# Editing a minibinder against mismatch-specific DNA-glycosylase

The target is a mismatch-specific DNA-glycosylase from Actinomycetes.

Target sequence: MSRADLGAFRSATVAPLLEPGLRLLFVGINPSLWTAATRTHFAHPGNRFYPALVEAGILPWLPQFGAGLDQRERRMIADAGVGIANLVDRATARADELDREELRAGAARLESIVAEHRPHVVAVAGVTAYRQGFGRPQAVAGEQPESLGDARLWVVPNPSGLNAHDTVATLARAYAEPARAAGLLG

Starting minibinder: SDEEDSDLGYAPHVPEEHLRQIVENLKRYYPGYAEGFPEDFADEHGLSDETTEALERILAEVFAQ

Co-folded model of the target and the binder:
Amino acid sequence: MSRADLGAFRSATVAPLLEPGLRLLFVGINPSLWTAATRTHFAHPGNRFYPALVEAGILPWLPQFGAGLDQRERRMIADAGVGIANLVDRATARADELDREELRAGAARLESIVAEHRPHVVAVAGVTAYRQGFGRPQAVAGEQPESLGDARLWVVPNPSGLNAHDTVATLARAYAEPARAAGLLG
Amino acid sequence: SDEEDSDLGYAPHVPEEHLRQIVENLKRYYPGYAEGFPEDFADEHGLSDETTEALERILAEVFAQ
Repeated sequence: MSRADLGAFRSATVAPLLEPGLRLLFVGINPSLWTAATRTHFAHPGNRFYPALVEAGILPWLPQFGAGLDQRERRMIADAGVGIANLVDRATARADELDREELRAGAARLESIVAEHRPHVVAVAGVTAYRQGFGRPQAVAGEQPESLGDARLWVVPNPSGLNAHDTVATLARAYAEPARAAGLLG
Repeated sequence: SDEEDSDLGYAPHVPEEHLRQIVENLKRYYPGYAEGFPEDFADEHGLSDETTEALERILAEVFAQ
């Protein structure tokens, strides 16, 4: 997919994956242009979200996420008890185009999603976005002392391929913690 | 600087060993998307031409063996 083709998706939105049986809701920052073009969260072929979920045993097989999830793949994720949303729905070329007010508004909207869809656990995938969106400049990865509605709340590492602090293996270990709390793993 | 847990995609210096991990993950998890990947990854993250060229070289190396 070319850079020129992707530019058409600036400010497009991507619907969250929220289906009955939701137990664990992963929350990213916002869609990239690739994510908007494929209508698939964490869709760039270099992203490690889906590989990490498979490595952790949360998903039973690896979807073809870079081309965009089809209906069968979405159903597999939903049947695993997994949902996916973003703090901000607006697609940008880079996350640093978002301002603090958008992140704060996104955190407030997430409360409504949680009240409606009732995940057992929410995992925000990004410490920096969590700090800014939730007003917690001292927050660290792991389970947070506050809940989000009735859901337990985790901060987990960002799955972006550019995150040099993690590997698929370390991401899988970090994602397994909220998954256990949600009853998805033994 | 505090390099831990940056969520933002801009990284003016990406270690070559991390670029190799990215390409090895591509080969392991999504090998059908190798063509064009260096440019697509660089566009996704706003990376320099030098980083893109390093990715192209590493891609050729990793997918050859």

All structures and binding effects described here were computed, and none were measured.

## D7S

Compared with the starting design, the D7S variant was predicted to bind about the same. The binder's D7, in a loop, had rested against target I29, G126 and T128 and hydrogen-bonded to the backbone of V127, T128 and A129. Serine gave that up and touched target N158 instead. Backbone NH groups suit a carboxylate, but this arrangement seemed dispensable. The starting sequence remained the working design.

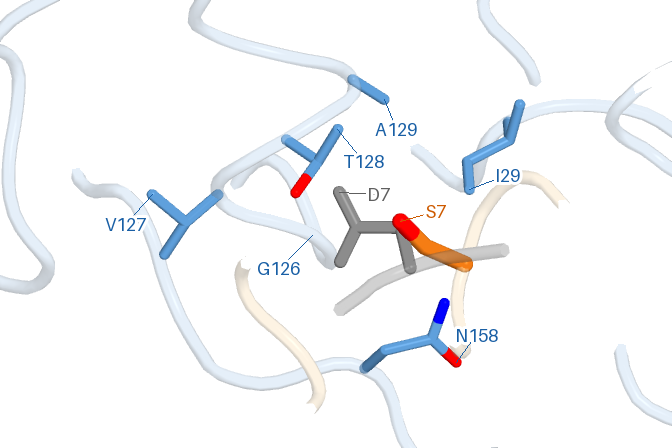
D7S near target I29, G126, V127, T128, A129 and N158, with the old side chain gray, the new one orange and target residues blue. Only one of the repeated predictions is pictured each time, with dashes for its possible hydrogen bonds; some don't hold up in repeat predictions, and the text doesn't count them.

## Y29L

Set against the working design, Y29L was a far weaker predicted binder. Y29, on the binder's first helix, had lain against target P51, L62 and V168, and with leucine the complex could not be placed reliably. Leucine is hydrophobic too, so this patch may need the reach and flat face of a ring. The edit was dropped.

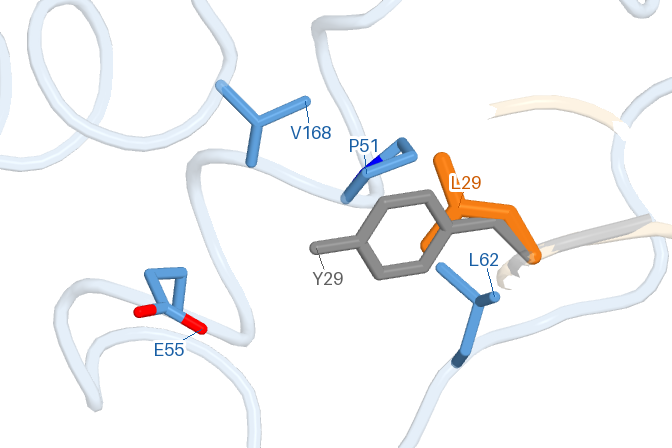
Y29L laid onto the earlier design's pose, beside target P51, E55, L62 and V168.

## E4R/H18Y/H45M

Following E4R/H18Y/H45M, modelled binding was severely impaired, and no dependable pose emerged. Binder E4 had lacked a steady contact, H18 had hydrogen-bonded to the backbone of target G161 and touched A164, and H45 had leaned on target L162. Tyrosine may have been too long to preserve the H18 bond, but the three edits could not be separated. None was kept.

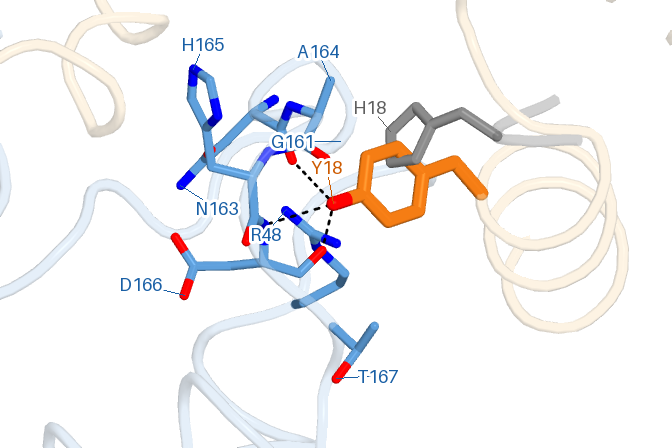
H18Y with target R48, G161 and N163 through T167.

## E4K/Y29H/F41Q

Against the working design, E4K/Y29H/F41Q was predicted to bind much more weakly. Besides reversing a loop charge, it put polar side chains at two binder packing positions: Y29, and F41, which had sat on the second helix against target H44, G46 and G161. Either could have cost hydrophobic burial, though the pose was too uncertain to tell. The variant was set aside.

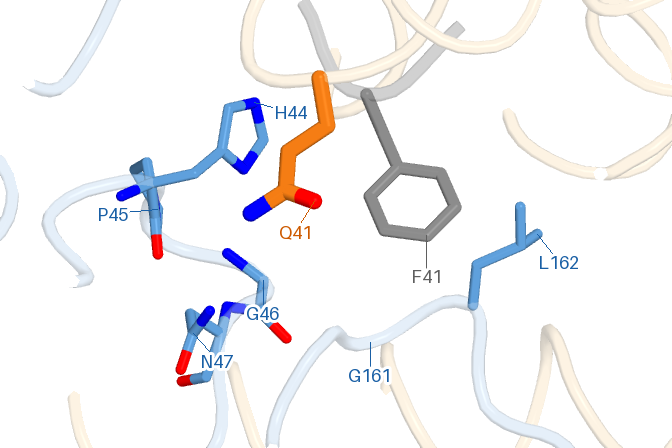
F41Q laid onto the earlier design's pose, near target H44, P45, G46, N47, G161 and L162.

## H45Y

The H45Y variant was a weaker predicted binder than the working design. On the binder's second helix, tyrosine kept histidine's contact with target L162 and added hydrogen bonds to S160 and, through its own backbone, R94. However, binder F41 lost touch with target G46. The larger ring may have disturbed neighboring packing by more than its new bonds were worth. Histidine stayed.

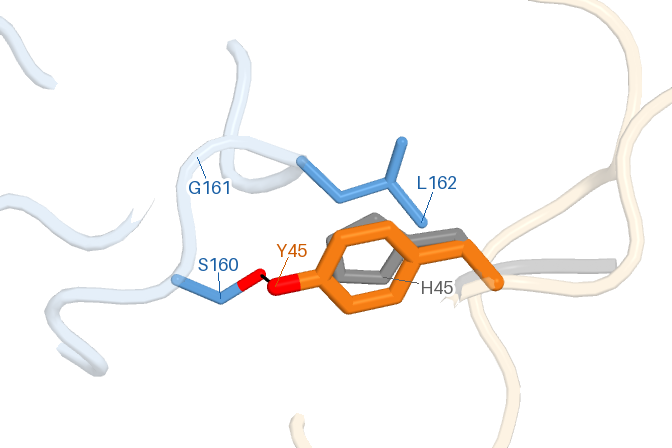
H45Y beside target S160, G161 and L162.

## E4T

After E4T, the complex showed impaired binding in the model. Binder E4 had held no steady contact, threonine only grazed target H165, and binder D7 gained a backbone hydrogen bond to target N158. These contacts did not explain the decline, and the edit was not carried forward.

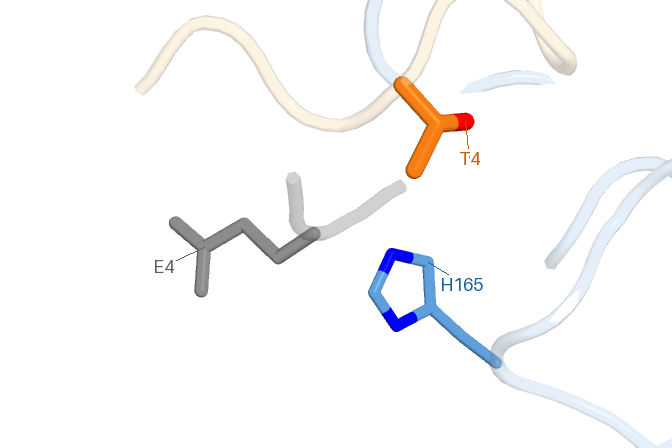
E4T near target H165, with the old binder laid onto the new pose.

## E3N/D5E/D7L

Relative to the working design, E3N/D5E/D7L was expected to bind far more weakly, and its position on the target was unresolved. Binder E3 and D5 had only brushed the target, around H165. Leucine at position 7 could not replace aspartate's side-chain hydrogen bonds, but serine had lost those harmlessly. Hydrophobic bulk against polar backbone, or the other two edits, might have been responsible. All three were discarded.

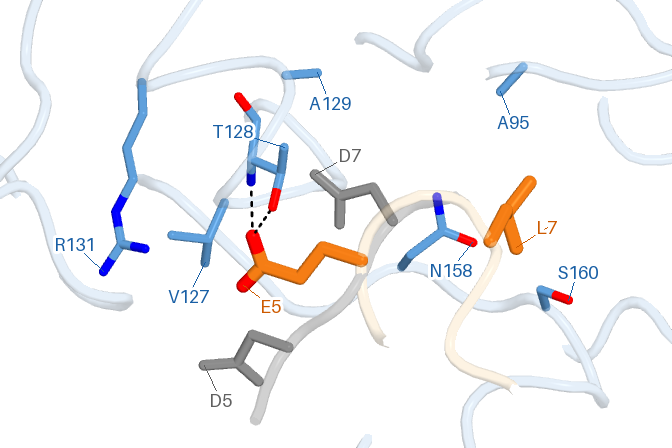
D7L and D5E with target A95, V127, T128, A129, R131, N158 and S160.

## I22A/N25T/L47F

I22A/N25T/L47F was a much weaker predicted binder than the working design, with no trustworthy pose. Binder I22 had touched target G161, N25 had skimmed R48 and V168, and L47 had nestled against L162. Shrinking one hydrophobic side chain while enlarging another could have spoiled the fit around target G161 and L162, although no single edit could be blamed. The working design stood.

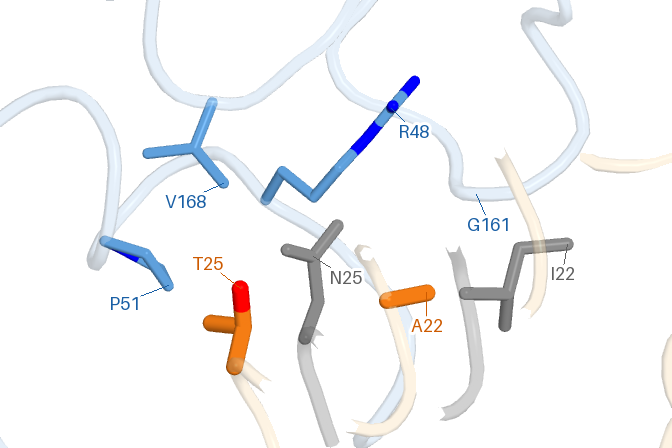
N25T and I22A near target R48, P51, G161 and V168.

## D40A

Following D40A, computed binding fell sharply and the binder had no well-defined placement. D40, on its second helix, had pressed against target W34 and made a backbone hydrogen bond to target H44. Alanine retains that backbone, so the aspartate side chain probably mattered, whether through contact, charge or support for the local shape. Aspartate was retained.

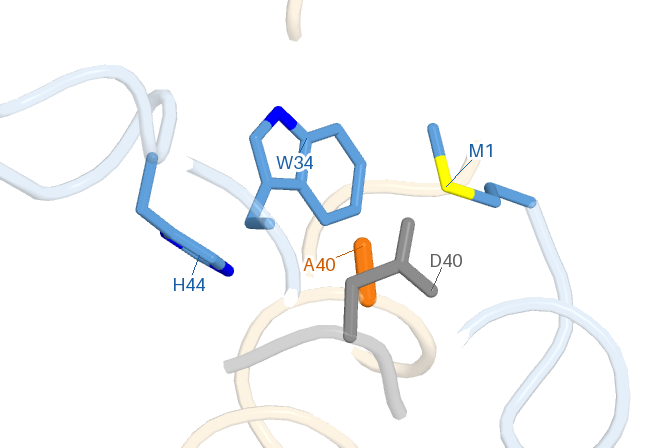
D40A beside target M1, W34 and H44.

## S6T/Y30F/F41V

Beside the working design, S6T/Y30F/F41V was predicted to bind far more weakly. Binder S6 had no steady partner, but Y30 had fitted against target P45 and Q64 through G66, hydrogen-bonding to the backbone of G66 and A67. Phenylalanine removed its hydroxyl, while valine removed the ring at binder position 41. Both were plausible costs, but without a reliable pose neither could be confirmed. The edits were dropped.

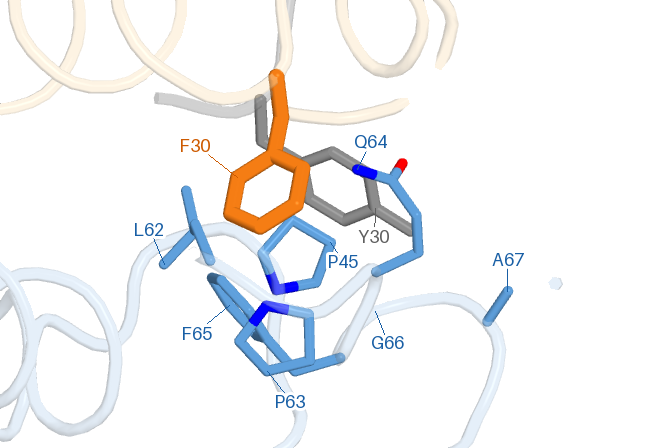
Y30F laid onto the earlier design's pose, with target P45 and L62 through A67.

## S1N/E4D/H18R

The S1N/E4D/H18R variant was a weaker modelled binder than the working design. The binder's new N1 and D4 made only glancing contacts, including target H165. R18 lay against target L162 and A164 but lacked histidine's hydrogen bond to G161. The pose shifted: binder Y30 gained target P51 and L62, while D7 lost its bonds to the V127 and T128 backbone. The long arginine may have prompted that shift, though it was not tested alone. Nothing was kept.

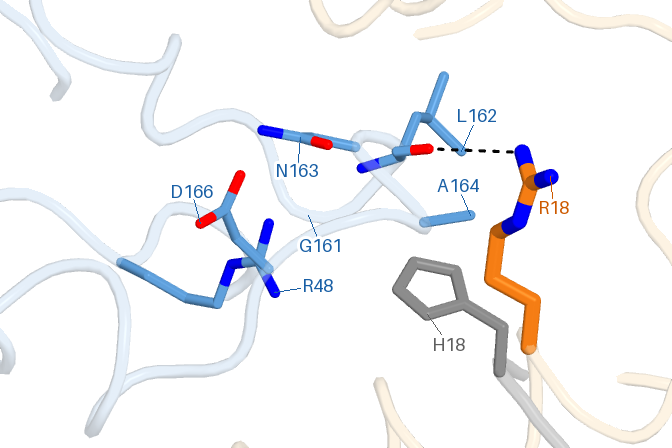
H18R with target R48, G161 through A164, and D166.

## D43E/E44H/H45Y

With D43E/E44H/H45Y, the complex showed greatly impaired predicted binding. Binder E43 preserved the salt bridge to target R3. The new histidine at binder position 44 still touched the target's own H44, but traded the hydrogen bond to S32 for a backbone bond to R3. Binder Y45 bonded to target S160 and G161, while binder D40 lost target W34 and H44, and F41 lost G46.

The drop exceeded that for H45Y alone, suggesting that the neighboring edits further unsettled the second helix. The variant was discarded.

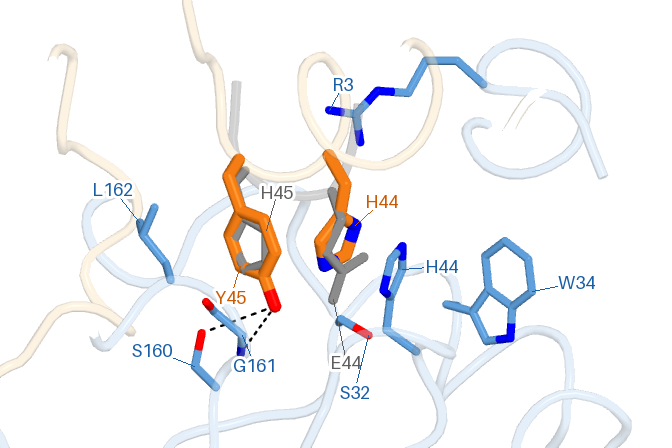
E44H and H45Y near target R3, S32, W34, H44, S160, G161 and L162.

## H18R/Y33F/D40H

Compared with the working design, H18R/Y33F/D40H was expected to bind much more weakly, and no credible pose was found. Binder Y33 had lain against target W34 and P45, and phenylalanine removed only its hydroxyl. Replacing D40 was a likelier suspect given the alanine result, and H18R had also appeared in a weaker variant. The cause remained unassigned, and none of the edits was kept.

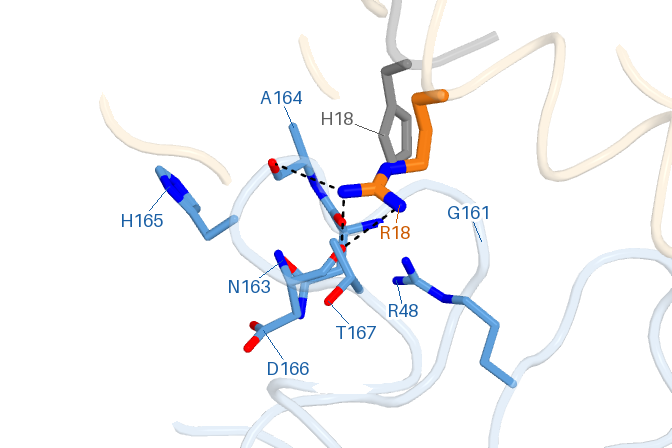
H18R beside target R48, G161 and N163 through T167.

## Y33Q

Set against the working design, Y33Q was a stronger predicted binder. In the loop between the binder's helices, glutamine let go of target W34, kept P45 and added a hydrogen bond to the Q64 backbone. Binder Y30 gained target P51 and L62 while losing its packing on G66 and its bond to A67. A smaller polar side chain may have fitted this edge more comfortably than tyrosine. The variant became the working design.

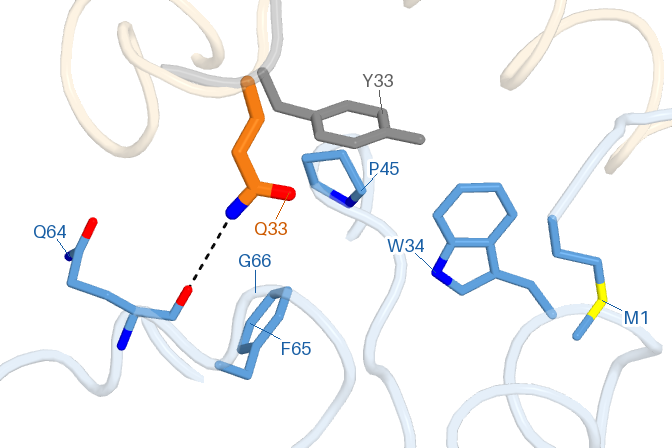
Y33Q with target M1, W34, P45, Q64, F65 and G66.

## N25E/Q33H/Q65E

Following N25E/Q33H/Q65E, predicted binding improved over the Y33Q design. On the binder's first helix, N25 had barely reached target R48 and V168. E25 packed against both, forming a salt bridge with R48 and a hydrogen bond to the V168 backbone. Binder Q21 switched its hydrogen bond from target R48 to the D166 backbone.

Binder H33 gave up the bond to target Q64 but regained W34, and position 65 still had no steady contact. Pairing a carboxylate with R48 was an appealing explanation, but no variant isolated it. All three edits entered the working design.

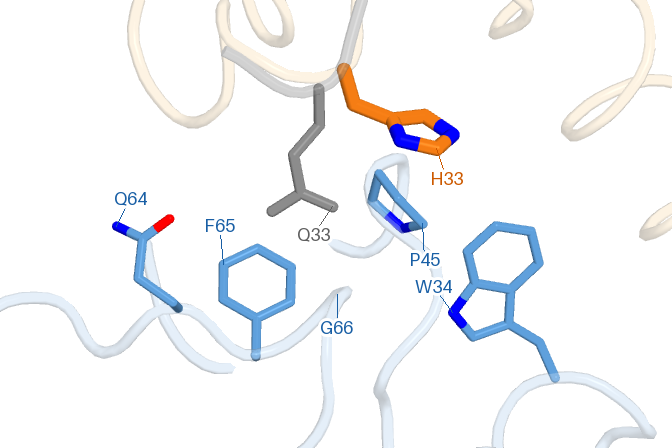
Q33H near target W34, P45, Q64, F65 and G66.

## L47E

Against the new working design, L47E was predicted to bind far more weakly. Glutamate at this binder loop position still touched target L162, but now offered a charged group to a hydrocarbon side chain, probably at a cost in shedding water. Elsewhere, binder Q21, Y29 and H33 lost contacts with target D166, E55 and W34, respectively. Leucine stayed.

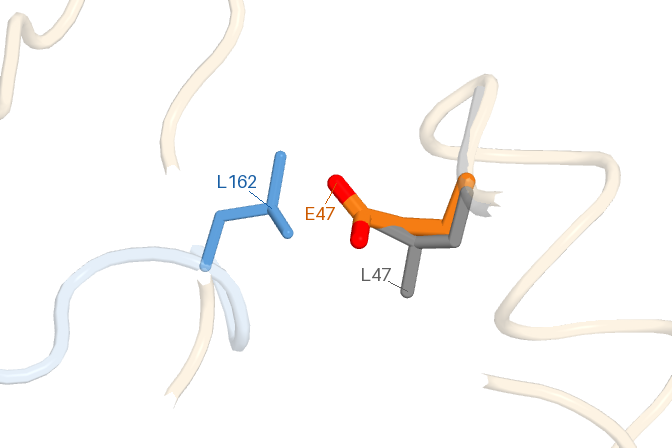
L47E beside target L162.

## R28K

The R28K variant was about equivalent to the working design in predicted binding. R28, on the binder's first helix, had formed a salt bridge with target E55, which lysine scarcely reached. The bridge may have contributed little, or retaining the positive charge may have been enough. The edit was not adopted.

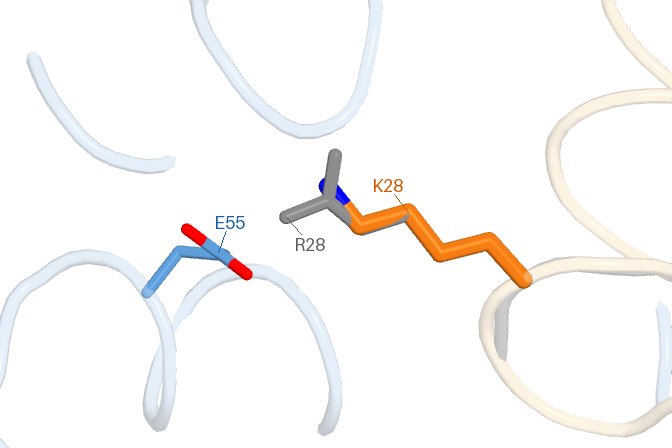
R28K beside target E55.

## The final design

The best design carried N25E/Y33H/Q65E relative to the start. It was predicted to bind more strongly than the starting sequence, with a confidently modelled interface.

Final minibinder: SDEEDSDLGYAPHVPEEHLRQIVEELKRYYPGHAEGFPEDFADEHGLSDETTEALERILAEVFAE

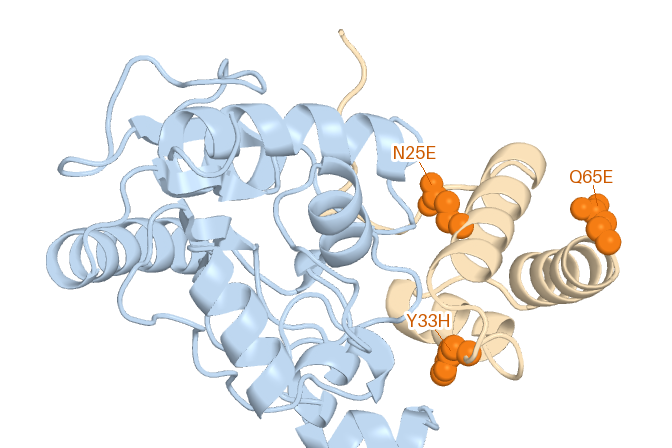
The final complex, with the target pale blue, the binder pale orange and side chains that differ from the start as orange spheres.

## What this target wants from a binder

The predictions favored keeping binder Y29 against target P51, L62 and V168, D40 beside target W34 and H44, and a hydrophobic L47 against target L162. Single edits at each caused large predicted losses. They also favored histidine over tyrosine at binder position 45, despite tyrosine's extra hydrogen bonds.

Binder Y30, F37 and F41 supplied aromatic packing around target H44 through G46, with Y30 also bonding to the G66 and A67 backbone. Binder H18 bonded to target G161, D43 paired with R3, and E44 bonded to S32. These looked worth preserving, though F37 was never edited and the others changed only in combinations.

The predicted gains came with a smaller polar residue at binder position 33, glutamine alone or histidine alongside other edits, including an acidic residue at 25 facing target R48. Serine at binder position 7 and lysine at 28 were tolerated. The predictions argued against leucine at 29, alanine at 40 and an acidic residue at 47, and against assuming that a loop residue with no steady contact, such as the starting E4, was free to change.